# Side-chain replacements in an antibody Fv designed against an Rpn6 N-terminal domain protein

Target sequence: MSSSYLPATTDSIAQALEASNRSDSISILYRVLDDPSSSPDALRIKEQAITNLSDYLREENRAQDLCNLLTVETLLFTDSQGKNCQNCQGNY

Starting Fv, heavy and light variable domains: VH: EVQLVESGGGLVQPGGSLRLSCAASEFDIRKYSMSWVRQAPGKGLEWVSVIEPGGNTYYADSVKGRFTISRDNSKNTLYLQMNSLRAEDTGVYYCARFLVIMFNYWGQGTLVTVSS VL: DIQMTQSPSSLSASVGDRVTITCQASQDIKRSLNWYQQKPGKAPKLLIFDADVLHTGVPSRFSASGSGTDFTFTISSLQPEDIATYYCHQNYDLPWTFGQGTRLEIK

In silico complex, binder last:
């Protein structure tokens, strides 16, 4: 397997939103998140992926997973404050 | 492509020390939780330790106080310092990258044998 | 700590058979359950995550389901290259824990 990611593009997010079931949508969203690109356009798409994944995790009350996801968002886009996970207990 | 390459395993006597290294390529080790997972000969997988992107570290009870996970971000390398080694620490040690909810990349492993 | 119990510990099946492995968590872990394949002498490989999501490149004969405490992993038509040990893994809470493994052999 040479690559597990999907390029972070508008087409990739559209694939996730148009997926016929939850599992396919989630698969695409994590593949987009794993794109190594740091271009401004890719980061905007990754932010959309994070928002959609956050919605799924929140719906399932998976606070620790949501905390992990938001920690990734913080490090991708801005100076990390670290320790933000204590504020992730069931809230967004 | 993403690669994780472990090294530093070997034969050591009980009470001894080893430092394992995991060189990462094609991604920034700072942006993921990085973990050590071990497997005793003929046995199952056991999580050992994780370091989060923000630097927080966590350990399995069986290794707390003896093992220290760390990283050198300038070398893109993860480490496991293992002190006061015991026979039950014998096994293959895998370096693994954790993407939010799952281990999506694993290294090949390095063998640690603790024996007199 | 969350205990993960896999059943069976080992099994033998013929090519083409449907294979089912179960994993039971000692408490509600929602969908925070992953499945890994480990072939002899190799590192583990992610097959399924988030209870039922196929990792990219994994053949469609692999599937999984479940939530809460009871999870199932299925190979719809066993192939010779599926000889491996299979592990479930919970990522709900630290310490992360694996099932004890299921060793699958071809008759």
């Amino acid at each position: 397997m040479s690559s597990s990611y999907l390029p972070a593009t508008t087409d990739s997010i559209a694939q996730a939103l148009e997926a016929s079931n939850r599992s396919d949508s989630i698969s695409i969203l994590y593949r987009v998140l794993d794109d190594p690109s740091s271009s401004p356009d890719a980061l905007r798409i990754k932010e959309q992926a994070i928002t959609n994944l956050s919605d799924y995790l929140r719906e399932e009350n998976r606070a620790q997973d949501l905390c992990n996801l938001l920690t990734v968002e913080t490090l991708l886009f801005t100076d990390s404050q670290g320790k933000n996970c204590q504020n992730c207990q069931g809230n967004y | 492509e993403v690669q994780l390459v472990e090294s530093g395993g070997g034969l050591v006597q009980p009470g001894g020390s080893l430092r394992l290294s995991c060189a990462a390529s094609e991604f920034d080790i700072r942006k993921y939780s990085m973990s050590w997972v071990r497997q005793a000969p003929g046995k199952g997988l056991e999580w050992v330790s994780v370091i989060e992107p923000g630097g927080n570290t966590y350990y399995a009870d069986s290794v707390k106080g003896r093992f220290t996970i760390s990283r050198d971000n300038s070398k893109n390398t993860l480490y496991l310092q293992m002190n006061s080694l015991r026979a039950e620490d014998t096994g293959v040690y895998y370096c693994a990258r954790f993407l939010v909810i799952m281990f999506n990349y694993w290294g090949q492993g390095t063998l640690v044998t603790v024996s007199s | 700590d969350i205990q993960m119990t896999q059943s069976p510990s080992s099994l033998s099946a013929s090519v083409g058979d449907r294979v089912t492995i179960t994993c039971q968590a000692s408490q509600d872990i929602k969908r925070s359950l992953n499945w890994y394949q480990q072939k002899p002498g190799k590192a583990p490989k992610l097959l399924i995550f988030d209870a039922d999501v196929l990792h990219t490149g994994v053949p469609s004969r692999f599937s999984a389901s479940g939530s809460g405490t009871d999870f199932t992993f299925t190979i719809s038509s066993l192939q010779p290259e599926d000889i491996a040990t299979y592990y479930c893994h919970q990522n709900y809470d630290l310490p992360w824990t694996f099932g004890q493994g299921t060793r699958l052999e071809i008759k």

The target is a 26S proteasome regulatory subunit Rpn6 N-terminal domain-containing protein from malvids, possibly just one domain of it. The site is mostly helical. Target Y30, D34, N68, L69, T71 and L75 meet the heavy chain, R22, S23, I26, S27, E60 and R62 meet the light chain, and both chains reach Y30 and D65.

All structures and effects come from computation, and none has been measured. Numbering runs sequentially along each chain rather than following an antibody scheme. Each trial is compared with the parent sequence, the best design up to that point.

## The framework contact and heavy-chain CDR1

Light-chain F49L appears to have no effect on predicted binding. Leucine rests against target Y30 as phenylalanine does, although heavy-chain L99 loses contact with target Y30 and light-chain R31 no longer packs against target R22. This framework position apparently does not need an aromatic ring. The parent sequence keeps F49.

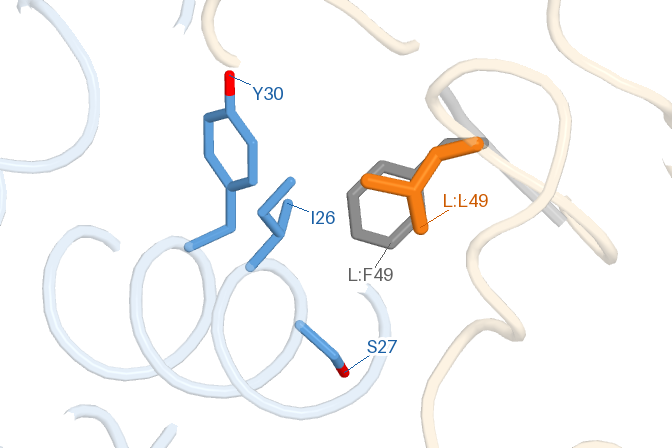
Light-chain F49L beside target I26, S27 and Y30, with the old side chain gray, the new one orange and target residues blue. The close-ups each come from a single predicted structure, whose polar contacts are dashed; the text goes by what most predictions agree on, which may be fewer bonds.

The binder is changed by heavy-chain K31R, with no net effect expected on binding. The lysine only grazes target S38, L75 and L76, while the arginine lies near the like-charged target K46. Neither has a favorable partner here, and K31 stays.

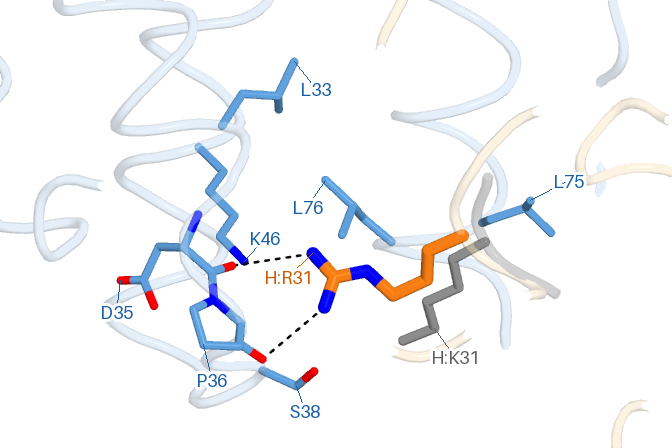
Heavy-chain K31R with target residues including S38, K46, L75 and L76.

## The CDR3 loops

Heavy-chain N104K brings a probable large impairment in modeled binding. The asparagine hydrogen-bonds to target D34, whereas the lysine variant yields no reliable model of the complex. Lysine could in principle pair with aspartate, but heavy-chain R97 already does so, and a second long cation may crowd the site. N104 is retained.

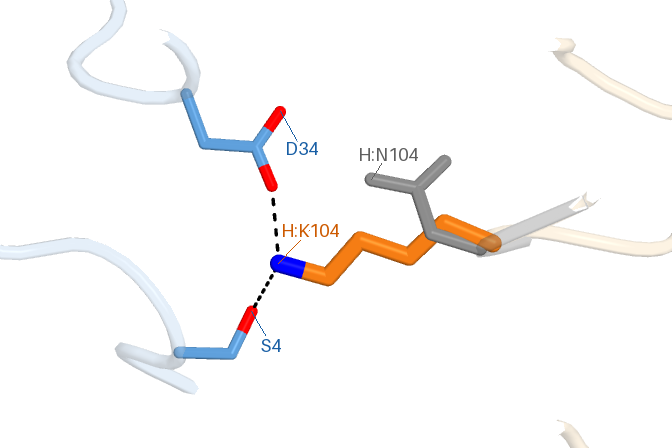
Heavy-chain N104K with target S4 and D34.

When heavy-chain I101L is modeled, the complex is destabilized. Isoleucine packs against target Y30 and D65, but leucine reaches only D65. Target D34 also loses its hydrogen bonds from heavy-chain Y32 and N104 and its contact with heavy-chain L99. Moving the side chain's branch point may shift the whole loop, and the parent sequence keeps I101.

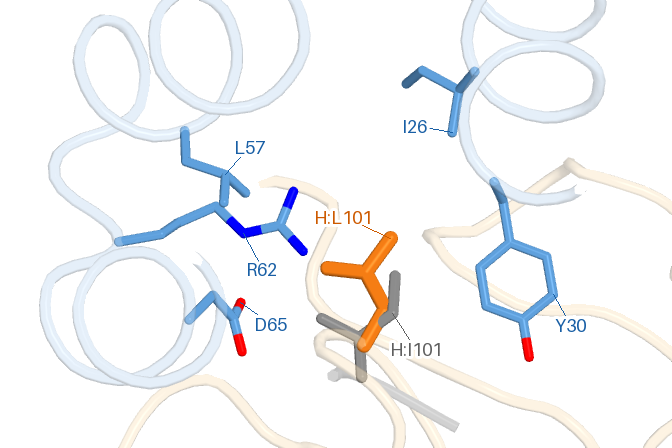
Heavy-chain I101L with target I26, Y30, L57, R62 and D65.

Light-chain Y92K appears to leave predicted binding unchanged. Both side chains only brush target Q64, which probably explains why such different chemistries are tolerated. The replacement is not adopted.

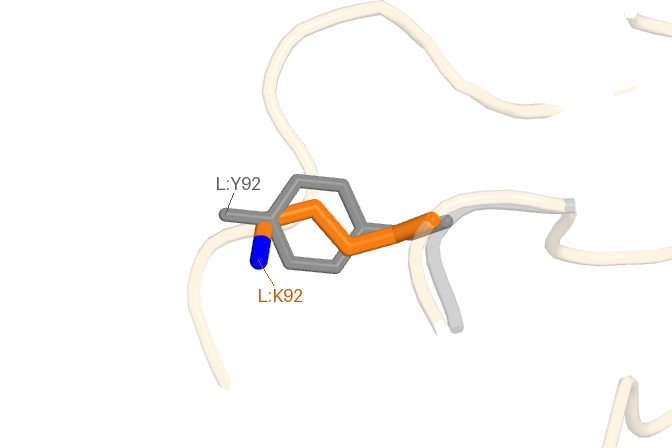
Light-chain Y92K, with no target residue near enough to be drawn.

Heavy-chain R97Y changes the binder, and a severe impairment of binding is predicted to follow. Arginine forms a salt bridge with target D34, which neutral tyrosine cannot reproduce, and the variant cannot be placed reliably on the target. The charge pair is probably an anchor, so R97 remains.

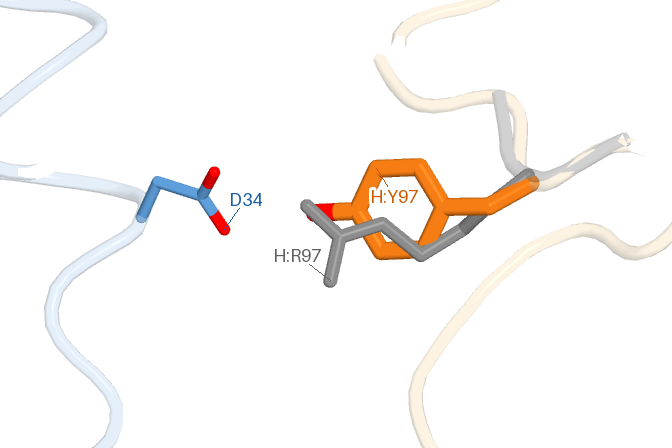
Heavy-chain R97Y, laid onto the parent's pose, with target D34.

## The CDR2 loops

Light-chain D52F gives a probable improvement in predicted binding. The aspartate's hydrogen bond to target S23 gives way to a ring lying against target R22 and S23. Light-chain D50 loses its salt bridge to target R22, and light-chain R31 stops packing against target R22 and E60. Covering this helix with a broad nonpolar group seems to outweigh those losses. F52 enters the parent sequence.

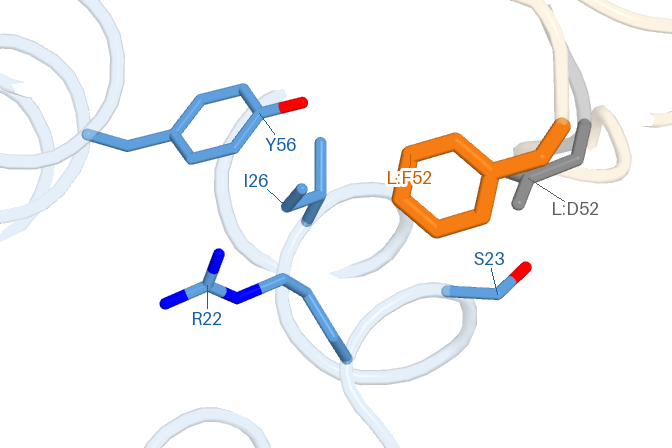
Light-chain D52F with target R22, S23, I26 and Y56.

When heavy-chain G54L is modeled, the complex is stabilized. Glycine makes no consistent contact, whereas leucine packs against target T71, next to where heavy-chain P53 meets target T71 and L75. The added side chain plausibly extends this small nonpolar patch, and it is carried forward.

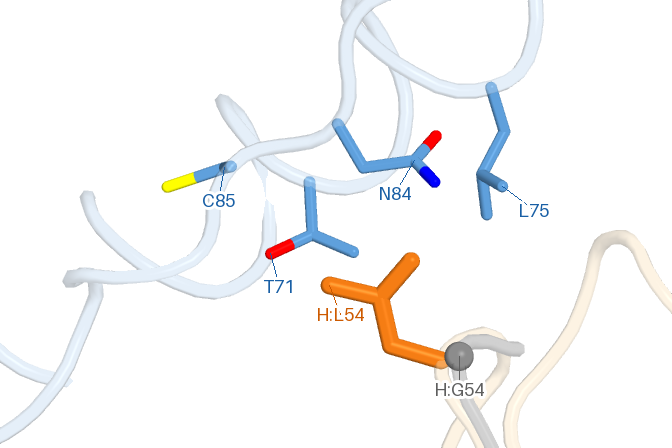
Heavy-chain G54L with target T71, L75, N84 and C85.

## The light-chain face

Light-chain N91K appears to impair predicted binding sharply. Lysine turns the hydrogen bond with target D65 into a salt bridge, but also brings positive charge close to target R62. Light-chain K30 loses its packing against target R62, and light-chain S32 its hydrogen bond to target D65. New contacts from light-chain F49 to target I26 and from light-chain T56 to target R31 do not compensate. A neutral group probably suits these adjacent opposite charges better, and N91 stays.

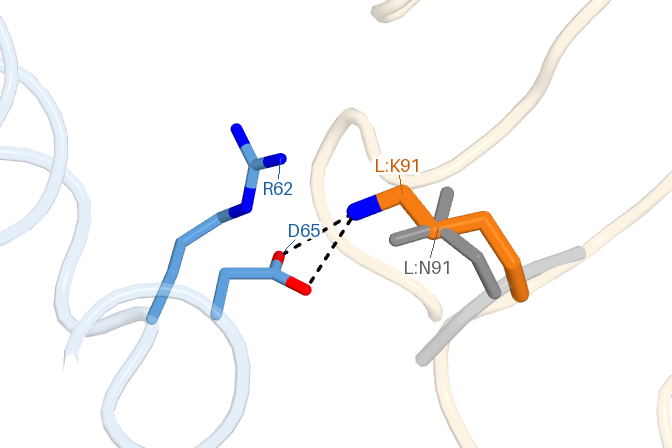
Light-chain N91K with target R62 and D65.

The binder is changed by light-chain F49W, and the expected result is a large loss of binding. Phenylalanine packs against target Y30, but tryptophan gives no dependable complex. Since the smaller leucine is tolerated, limited room is the likely cause. F49 is kept.

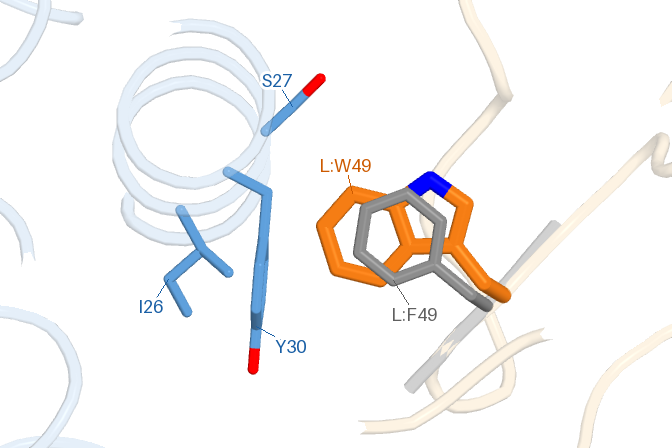
Light-chain F49W with target I26, S27 and Y30.

For light-chain D50I, the prediction is a probable major impairment. In the parent sequence, the aspartate forms a salt bridge with target R62 and both hydrogen-bonds to and packs against target Y56. Isoleucine can supply neither polar interaction, which may be why no credible binding arrangement emerges. D50 remains.

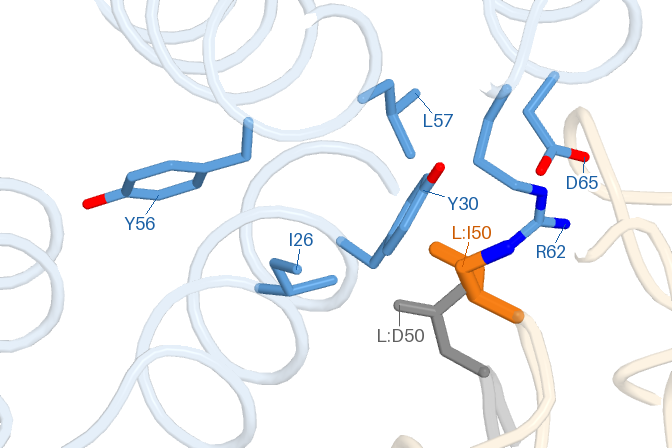
Light-chain D50I with target residues including Y56, R62 and D65.

When light-chain V53W is modeled, the complex is strongly destabilized, and its structure becomes uncertain. Valine nestles against target S23, I26 and S27, where the much larger indole probably cannot fit. The parent sequence keeps V53.

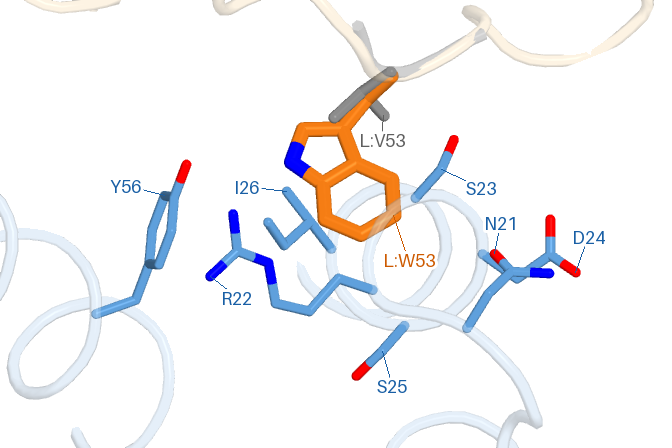
Light-chain V53W, laid onto the parent's pose, with target residues including R22, S23 and I26.

## Heavy-chain CDR3 and CDR1

Heavy-chain V100G appears to weaken predicted binding greatly. Valine packs against target Y30, N68 and L69, and its backbone hydrogen-bonds to N68. Glycine only skims target D65 and N68. Heavy-chain Y32 also loses its hydrogen bond to target D34, although light-chain T56 gains one to target R31. The replacement probably leaves a cavity and loosens the loop, and it is discarded.

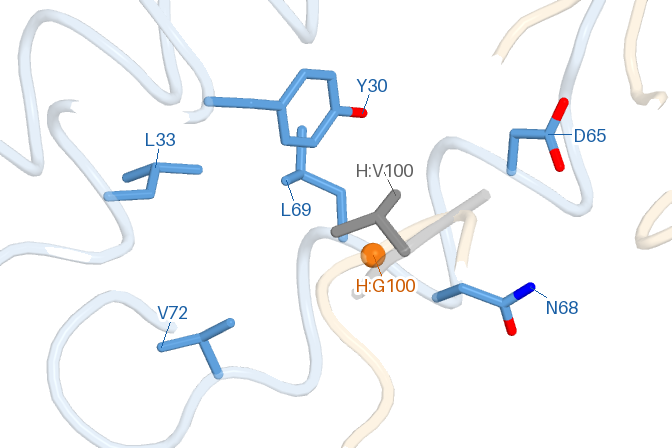
Heavy-chain V100G with target residues including Y30, N68 and L69.

The binder is changed by heavy-chain L99F, and enhanced binding is predicted. Phenylalanine preserves the contacts with target Y30 and D34 and also reaches target L33, suggesting that it fills space leucine leaves open. Elsewhere, light-chain F52 gains contact with target I26, while heavy-chain L54 loses its packing against target T71. F99 joins the parent sequence.

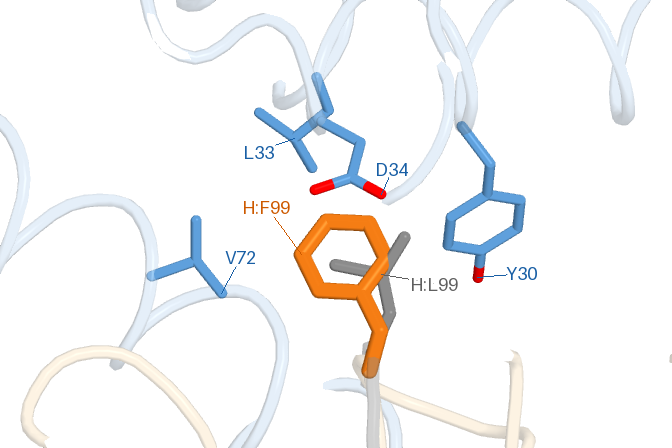
Heavy-chain L99F with target Y30, L33, D34 and V72.

Heavy-chain K31R, tried on this parent sequence, is a probable wash for predicted binding. Lysine now forms a salt bridge with target D79, and arginine trades it for a hydrogen bond to the backbone of target L75. The two interactions seem roughly equivalent, and K31 stays.

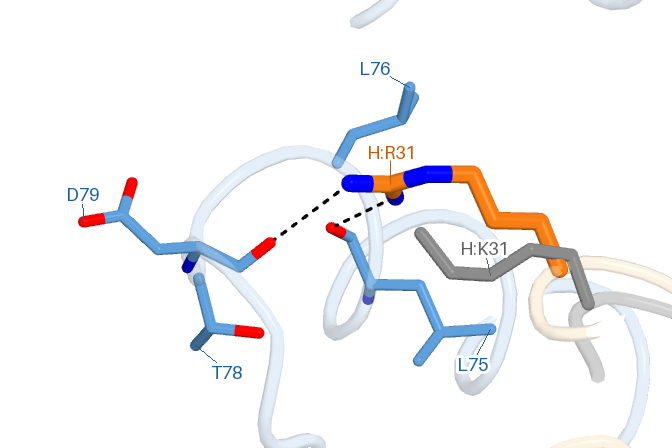
Heavy-chain K31R with target L75, L76, T78 and D79.

## What the predictions favor at this site

The best design combines light-chain D52F with heavy-chain G54L + L99F. It is predicted to bind far better than the starting Fv, and its interface is modeled with confidence.

Final sequence: VH: EVQLVESGGGLVQPGGSLRLSCAASEFDIRKYSMSWVRQAPGKGLEWVSVIEPLGNTYYADSVKGRFTISRDNSKNTLYLQMNSLRAEDTGVYYCARFFVIMFNYWGQGTLVTVSS VL: DIQMTQSPSSLSASVGDRVTITCQASQDIKRSLNWYQQKPGKAPKLLIFDAFVLHTGVPSRFSASGSGTDFTFTISSLQPEDIATYYCHQNYDLPWTFGQGTRLEIK

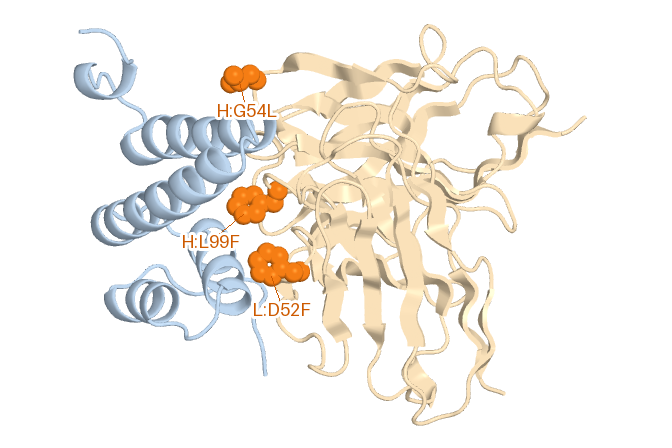
The final complex, with the target pale blue, the binder pale orange and side chains that differ from the start as orange spheres.

The predictions favor a closely fitted nonpolar core around target Y30: phenylalanine at heavy-chain 99, valine at heavy-chain 100, isoleucine at heavy-chain 101, and phenylalanine or leucine at light-chain 49. On the target helix carrying R22 to S27, they favor an aromatic ring at light-chain 52 beside a compact valine at 53. Leucine is preferred to glycine at heavy-chain 54, though its contact with target T71 does not persist in the final model.

Around this core, the models favor specific polar partners. Target D34 takes the cation of heavy-chain R97 and hydrogen bonds from neutral heavy-chain Y32 and N104. Target R62 and Y56 take light-chain D50, and target D65 takes neutral light-chain N91. Heavy-chain 31 and light-chain 92 tolerate the replacements tried.

The predictions disfavor tryptophan at light-chain 49 or 53, shrinking or reshaping heavy-chain 100 and 101, and removing the charged side chains at heavy-chain 97 and light-chain 50. They also disfavor lysine at heavy-chain 104 or light-chain 91, where the neighboring target aspartate already has an arginine close by.